# Fitting a nanobody to the strands of NapD

A surface built from β-strands poses an awkward chemical problem. Its side chains project from a fairly rigid backbone, so a binder must cover the oily ones closely without stranding nearby polar groups away from water. Here that surface belongs to the chaperone NapD from Simiduia, and the binder is a 112-residue nanobody.

Target sequence: MATSRIEPAHHIASLVIQFKAEHRTALHHFIDNFTGAEIGVEENSKMVILITSESQQTIVDFIDQVQLRTGVLSANLVYHFSEAETSTQGAQHETA

Starting nanobody: EVQLVESGGGLVQAGGSLRLSCVASGITSSIDFMAWYRQPPGNERDWVATILGHRILYADSVKGRFTVSRDNAKNTLYLQMNSLEPEDTATYYCWDIFHQIWGQGTLVTVSS

Co-folded model of the target and the binder:
Amino acid sequence: MATSRIEPAHHIASLVIQFKAEHRTALHHFIDNFTGAEIGVEENSKMVILITSESQQTIVDFIDQVQLRTGVLSANLVYHFSEAETSTQGAQHETA
Amino acid sequence: EVQLVESGGGLVQAGGSLRLSCVASGITSSIDFMAWYRQPPGNERDWVATILGHRILYADSVKGRFTVSRDNAKNTLYLQMNSLEPEDTATYYCWDIFHQIWGQGTLVTVSS
């Protein structure tokens, strides 16, 4: 296919993370340095994270890394939206 | 205590419009991370739209017809529904991502 190319995929994910308060600063540092990740809402050692990237692997990598961090009690994916070349790839989400 | 109260449902003819409201109350409420779902009679709850900060995402079945908006001063999330079809008949619920709580729902009936 001489001229065909796959449009960049756009991935948007949201997670809910629960963590121990004494590890908050380290967790914030990790998130602040993870490209495409941002804290949306945080209260009482619980936060909603938004991740945007052009690769699904980036979202997988974030989840894998954050789940292994000291003081993270849980990290649950709530939404994963992706758009692929077909433009009809629907939303995928999980309700906690 | 965080609570969500939907309103604005009712009977409307096909092709018509309706605007739903979801008022969030409680000191820790945030309308920046919320969603709309709907449950047609006798069926499971279906995703309609989600707001994630400045991003708003829609189910394919409602794209172009439904619009989410918010009024931060009133702590209220809106769903503007245009070009309504009988298949849009459902109880509509708002959902808070952070607290993982549902509202009581508001019934929308679209007649042909």

Numbering is sequential along each chain, without an antibody scheme. All structures and binding effects below come from computation rather than experiment. Each round mutates the best design so far, called the parent, and is compared with it.

## The CDR2 and CDR3 loops

Round 1 introduces I56L+F98L, and predicted affinity rises. In CDR3, Leu98 covers the same target residues as the phenylalanine did: Val41, Glu43, Lys46, Met47 and Val48. Position 56 in CDR2 has no lasting contact before or after. The pose shifts, costing a backbone hydrogen bond to target Lys46 and binder Arg55's contact with target Thr52. Leucine may fit more comfortably, but the contacts do not explain the gain. Both mutations are kept.

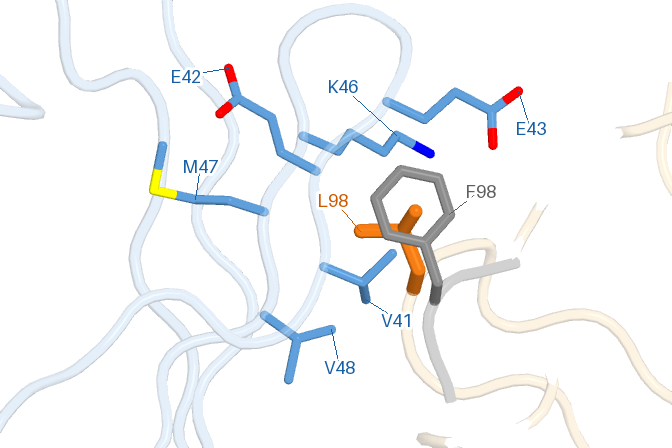
F98L beside target Val41, Glu43, Lys46, Met47 and Val48, with the old side chain gray, the new one orange and target residues blue. Throughout, dashed lines are the polar contacts of just the one model drawn; a bond that most other predictions lack is treated as absent in the text.

Round 2, L57F+H99R, is predicted to strengthen binding. Phe57 in CDR2 keeps the leucine's contact with target Phe81 and also reaches target Ile12. In CDR3, Arg99 replaces histidine's hydrogen bond to target Glu43 with a salt bridge. Broader packing or charge pairing could each help, and both pass into the new parent.

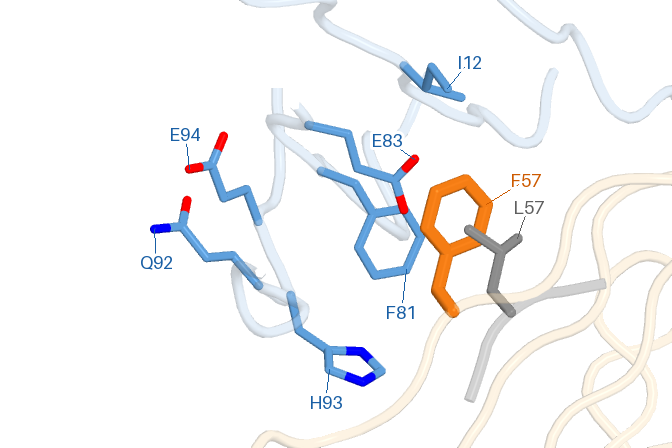
L57F with target Ile12, Phe81 and His93.

With I97F+L98I, round 3 falls far behind in the prediction. The parent's Ile97 lies against target Val48 and Tyr79, and its Leu98 against the stretch from target Val41 to Val48. The variant has no reliable pose. Although both mutations stay hydrophobic, a larger ring at 97 or branching nearer the backbone at 98 may spoil the fit. The parent stays.

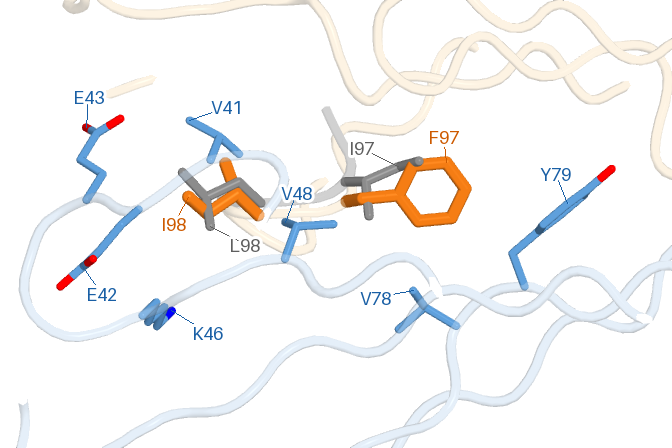
L98I and I97F among target Val41, Glu43, Val48, Val78 and Tyr79.

## Target Tyr79 and the flanking strands

Round 4 tries F33Y+T50M, which is far inferior by the score and is dropped. Tyr33 in CDR1 retains the phenylalanine's contacts with target Gly40, Val41 and Val48. Met50 in CDR2 adds packing on target Val78, but lacks the hydroxyl through which threonine bonds to target Tyr79. As the pose shifts, binder Tyr37 and Trp95 also let go of that tyrosine. Extra hydrophobic contact seems a poor trade for those interactions.

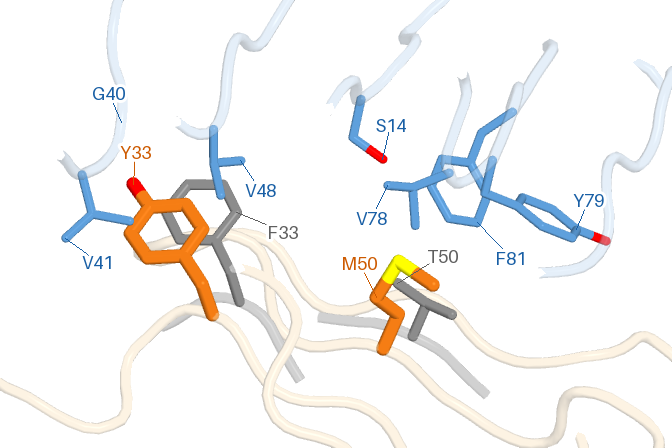
F33Y and T50M with target Gly40, Val41, Val48, Val78, Tyr79 and Phe81.

In round 5, T50M+L98T is predicted to be severely damaging and is discarded. No trustworthy pose emerges. Methionine again removes the hydroxyl that bonds to target Tyr79, while threonine offers less hydrophobic surface to target Val41 and Val48. Two poor results cast suspicion on T50M, though neither isolates it.

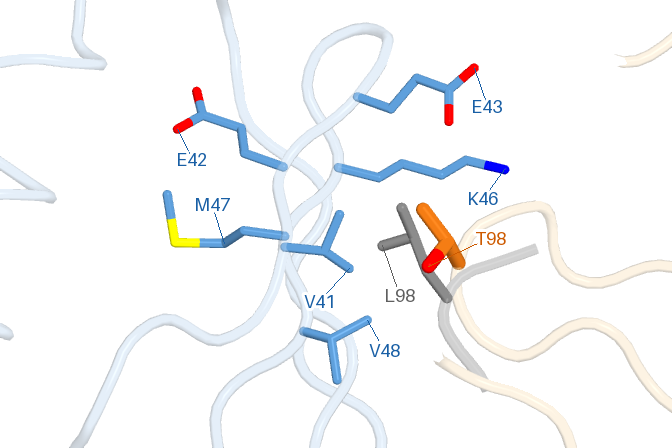
L98T facing target Val41, Glu43, Lys46 and Val48.

Round 6 makes H54R+R55F in CDR2, and the pair comes out ahead in the prediction. His54 had no steady partner, whereas Arg54 forms a salt bridge with target Glu38. Arg55 touched only target Ile12, whereas Phe55 also covers target Leu50 and Thr52. Binder Leu52 gains contact with target Tyr79 as well. In effect, the positive charge moves next to an acid and a ring takes the largely oily patch, a plausible reason for the gain. Both mutations join the parent.

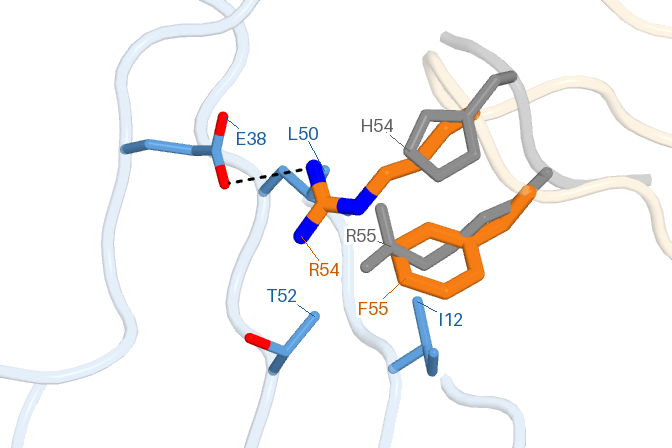
R55F and H54R with target Ile12, Glu38, Leu50 and Thr52.

## Binder positions 33 and 35 and the loops around them

For round 7, A35P+R99K, predicted affinity falls sharply. Ala35, at the end of CDR1, only grazes target Tyr79, and proline presses against it. The pose moves, breaking binder Thr50's hydrogen bond to that tyrosine. Lys99 keeps arginine's charge but loses the salt bridge to target Glu43. Proline may disturb its own strand or crowd the tyrosine, though the two mutations cannot be separated. Neither is kept.

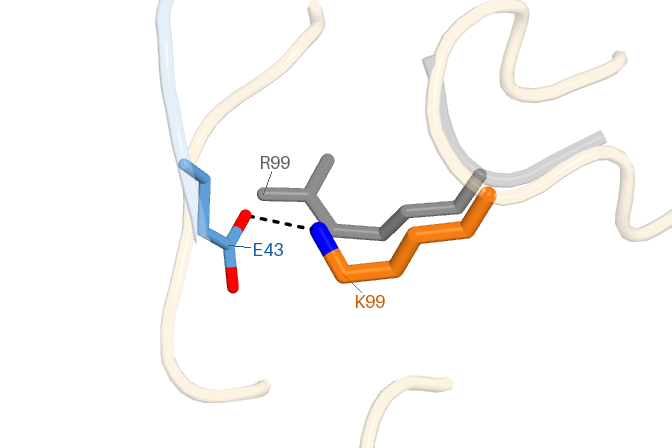
R99K near target Glu43, with the old binder superposed on the new pose.

A35I+I97N, in round 8, is predicted to weaken binding greatly and is set aside. The model cannot place this variant with confidence. Isoleucine adds bulk where alanine sat close to target Tyr79, and asparagine puts a polar amide where Ile97 packed on target Val48 and Tyr79. Crowding and the cost of burying an amide are both possible causes.

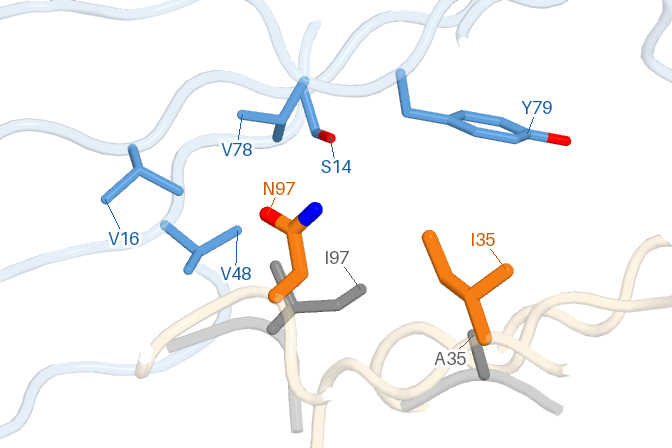
I97N and A35I beside target Val48, Val78 and Tyr79.

Round 9 tests F33L+R54Q and ranks far below the parent by the score, so it goes no further. Its pose is uncertain. Leucine lacks the flat ring that lay across target Gly40, Val41 and Val48, and neutral glutamine cannot form a salt bridge with target Glu38. Either loss could matter.

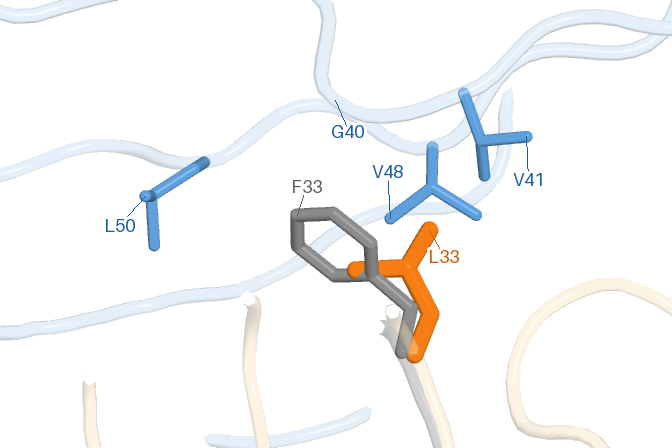
F33L near target Gly40, Val41 and Val48, with the variant overlaid on the parent's pose.

Round 10 brings F33T+L52P and a steep drop in predicted affinity. Again no dependable pose is found. Threonine is much smaller than the ring it replaces. Proline constrains the CDR2 backbone and removes a leucine that spanned target Ser14, Leu50, Tyr79 and Phe81. Two hydrophobic supports probably weaken together, and the parent is retained.

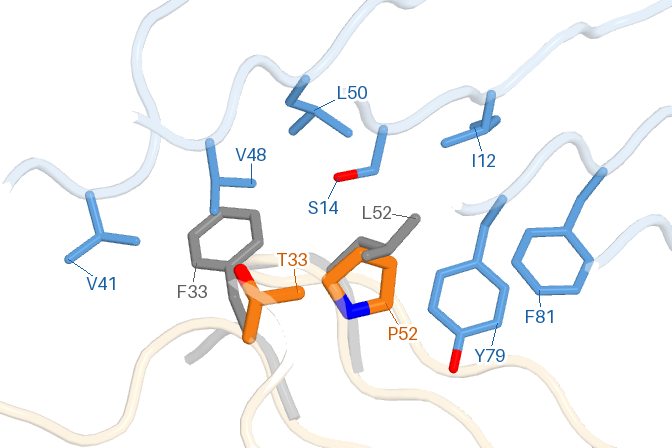
L52P and F33T with target Ser14, Val41, Val48, Leu50, Tyr79 and Phe81, the variant overlaid on the parent's pose.

## The middle and rim of the interface

In round 11, I97V+R99P is predicted to be tolerated, with little change either way. Val97 still packs on target Val48 and exchanges target Tyr79 for Val78. Pro99 gives up the salt bridge to target Glu43 and merely brushes target Lys46. Unless valine compensates, that bridge appears dispensable, which makes its loss an unlikely sole cause of the round 7 result. With no clear gain, the parent stands.

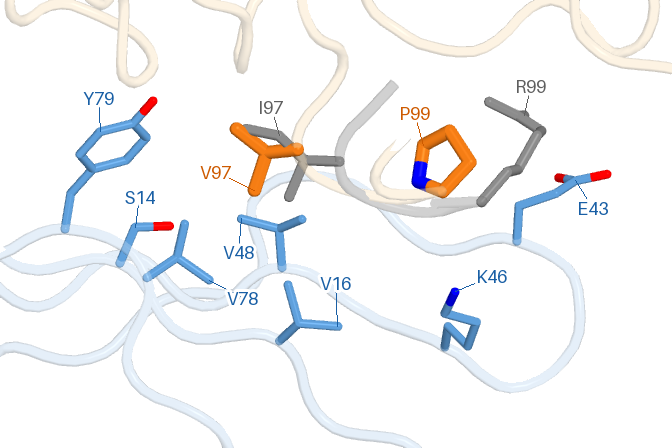
I97V and R99P with target Glu43, Lys46, Val48, Val78 and Tyr79.

Round 12, L52V+W95F, is predicted to weaken binding substantially and is rejected. Val52 keeps target Leu50 but no longer reaches target Ser14, Tyr79 or Phe81. In CDR3, Trp95 packed on target Val78 and Tyr79, whereas Phe95 scarcely meets the tyrosine. The pose shifts and binder Thr50 loses its hydrogen bond. These smaller side chains seem to leave Tyr79 poorly supported.

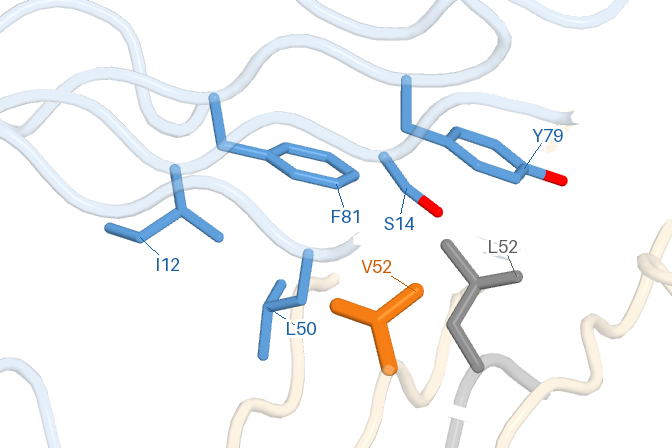
L52V with target Ile12, Ser14, Leu50, Tyr79 and Phe81.

S30R+F57V leaves round 13 about level with the parent in the prediction. Position 30 in CDR1 stays peripheral, trading a glancing contact with target Val41 for one with Gly40. Val57 holds target Phe81 but loses target Ile12, and the pose shifts. A ring at 57 thus looks optional, perhaps because binder Phe55 also covers Ile12. The parent is unchanged.

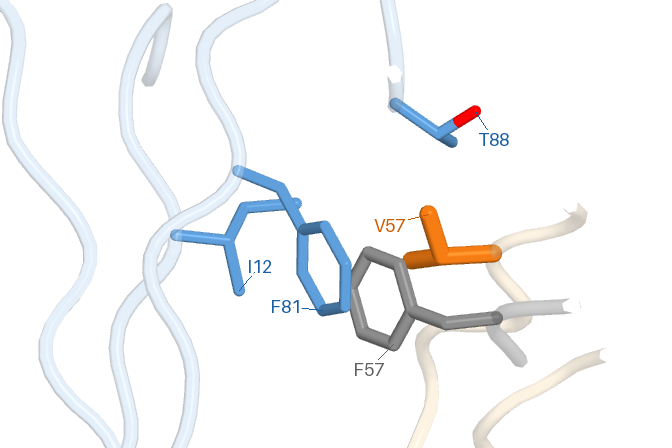
F57V beside target Ile12 and Phe81.

## Binder position 98 and the target's Val41–Val48 stretch

Round 14 introduces I97L+L98H, which is predicted to be highly damaging. Leu97 keeps target Val48 and swaps Tyr79 for Val78. His98 gains target Glu42, loses Met47, and hydrogen-bonds to the backbone of target Lys46, a residue to which the current parent's Leu98 again makes a backbone bond. Farther away, binder Trp47 loses target Phe81 and His93, and binder Thr50 loses its bond to Tyr79. Valine made the same swap at 97 without apparent harm, so histidine or leucine's different shape may be unsettling the wider interface. Neither mutation is adopted.

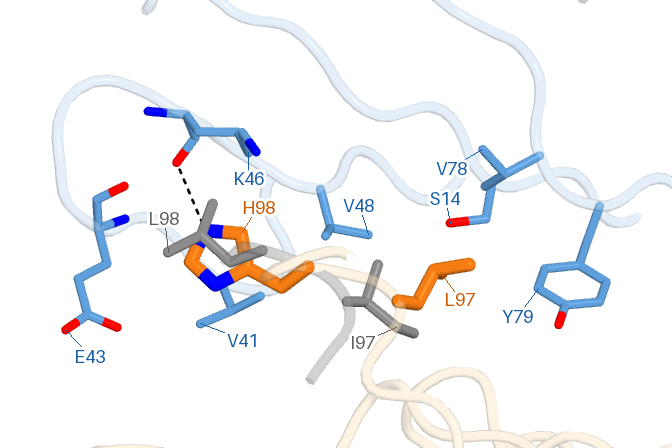
L98H and I97L with target Val41, Glu43, Lys46, Val48, Val78 and Tyr79.

With A35N+L98R in round 15, predicted affinity falls a long way, and the parent remains. The variant lacks a credible pose. Asparagine is larger and more polar than the alanine beside target Tyr79. Arginine might seem suited to target Glu43, but it also brings positive charge toward target Lys46 and the oily Val41 and Val48.

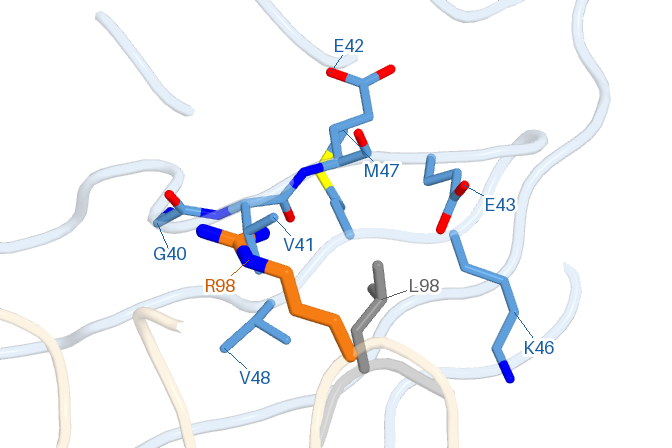
L98R near target Val41, Glu43, Lys46 and Val48, with the variant placed on the parent's pose.

Round 16 pairs F55I+L98Y and finishes well behind in the prediction. No pose is convincing, and the pair is dropped. Isoleucine may not span target Ile12, Leu50 and Thr52 as the ring does. Tyrosine adds bulk and a hydroxyl at 98, although the starting phenylalanine shows that a ring can be accommodated there.

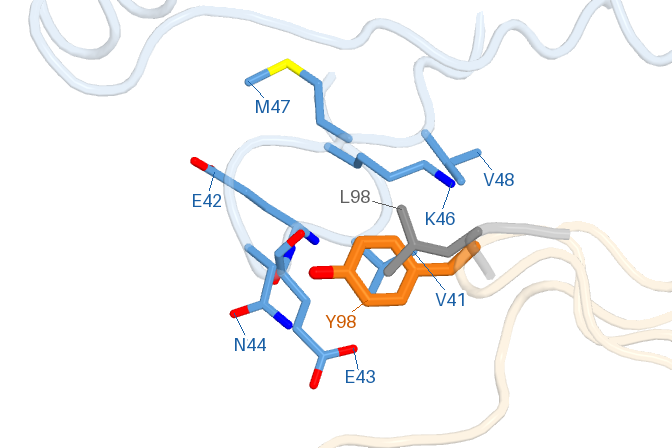
L98Y near target Val41, Glu43, Lys46 and Val48, with the variant placed on the parent's pose.

In round 17, I97S+L98W is markedly inferior by the score and is not kept. Ser97 touches target Tyr79 but loses Val48. Trp98 retains leucine's packing partners and adds target Glu42, yet lacks the backbone bond to target Lys46. Binder Tyr37 and Thr50 both lose their hydrogen bonds to Tyr79, and binder Trp95 leaves target Val78. Wider coverage at 98 apparently cannot offset these losses.

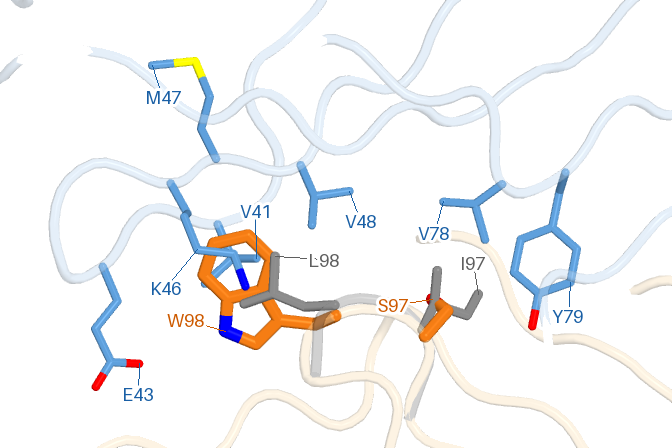
L98W and I97S with target Val41, Lys46, Val48, Val78 and Tyr79, the old binder superposed on the new pose.

## What NapD asks of a binder

The best design is the one from round 6, carrying H54R+R55F+I56L+L57F+F98L+H99R. It is far superior to the start by the score, and its interface is modelled with confidence.

Final nanobody: EVQLVESGGGLVQAGGSLRLSCVASGITSSIDFMAWYRQPPGNERDWVATILGRFLFYADSVKGRFTVSRDNAKNTLYLQMNSLEPEDTATYYCWDILRQIWGQGTLVTVSS

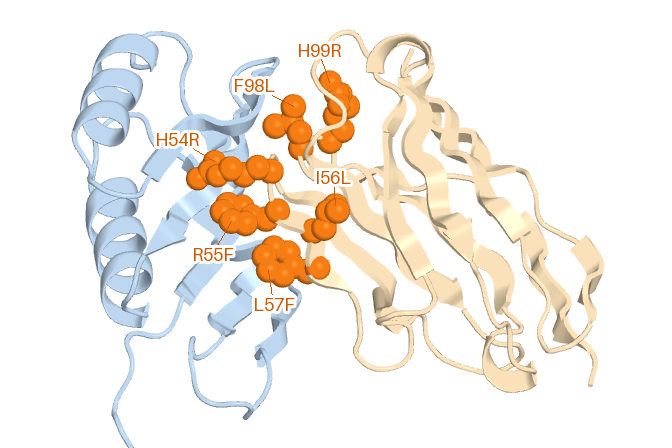
The final complex, with the target pale blue, the binder pale orange and side chains that differ from the start as orange spheres.

The predictions favor a snug enclosure for target Tyr79, with hydrogen bonds from binder Tyr37 and Thr50 and packing from binder Leu52 and Trp95. The Thr50 bond is missing in every sharply poorer variant whose contacts can be read. Nearby, they favor small alanine at binder position 35 and a β-branched hydrophobe, isoleucine or valine, at 97.

Over target Val41 and Val48, the preferred binder residues are Phe33 and Leu98. On the other flank, they are Phe55 on target Ile12 and Leu50, Arg54 paired with target Glu38, and Trp47 against target Phe81. Binder positions 30, 57 and 99 appear more forgiving.

The predictions argue against polar or charged residues at binder positions 97 and 98, enlarging 35, shrinking 33, 52 or 95, and removing the hydroxyl at 50. Since every mutation was tested with a partner, these preferences for individual positions remain inferences.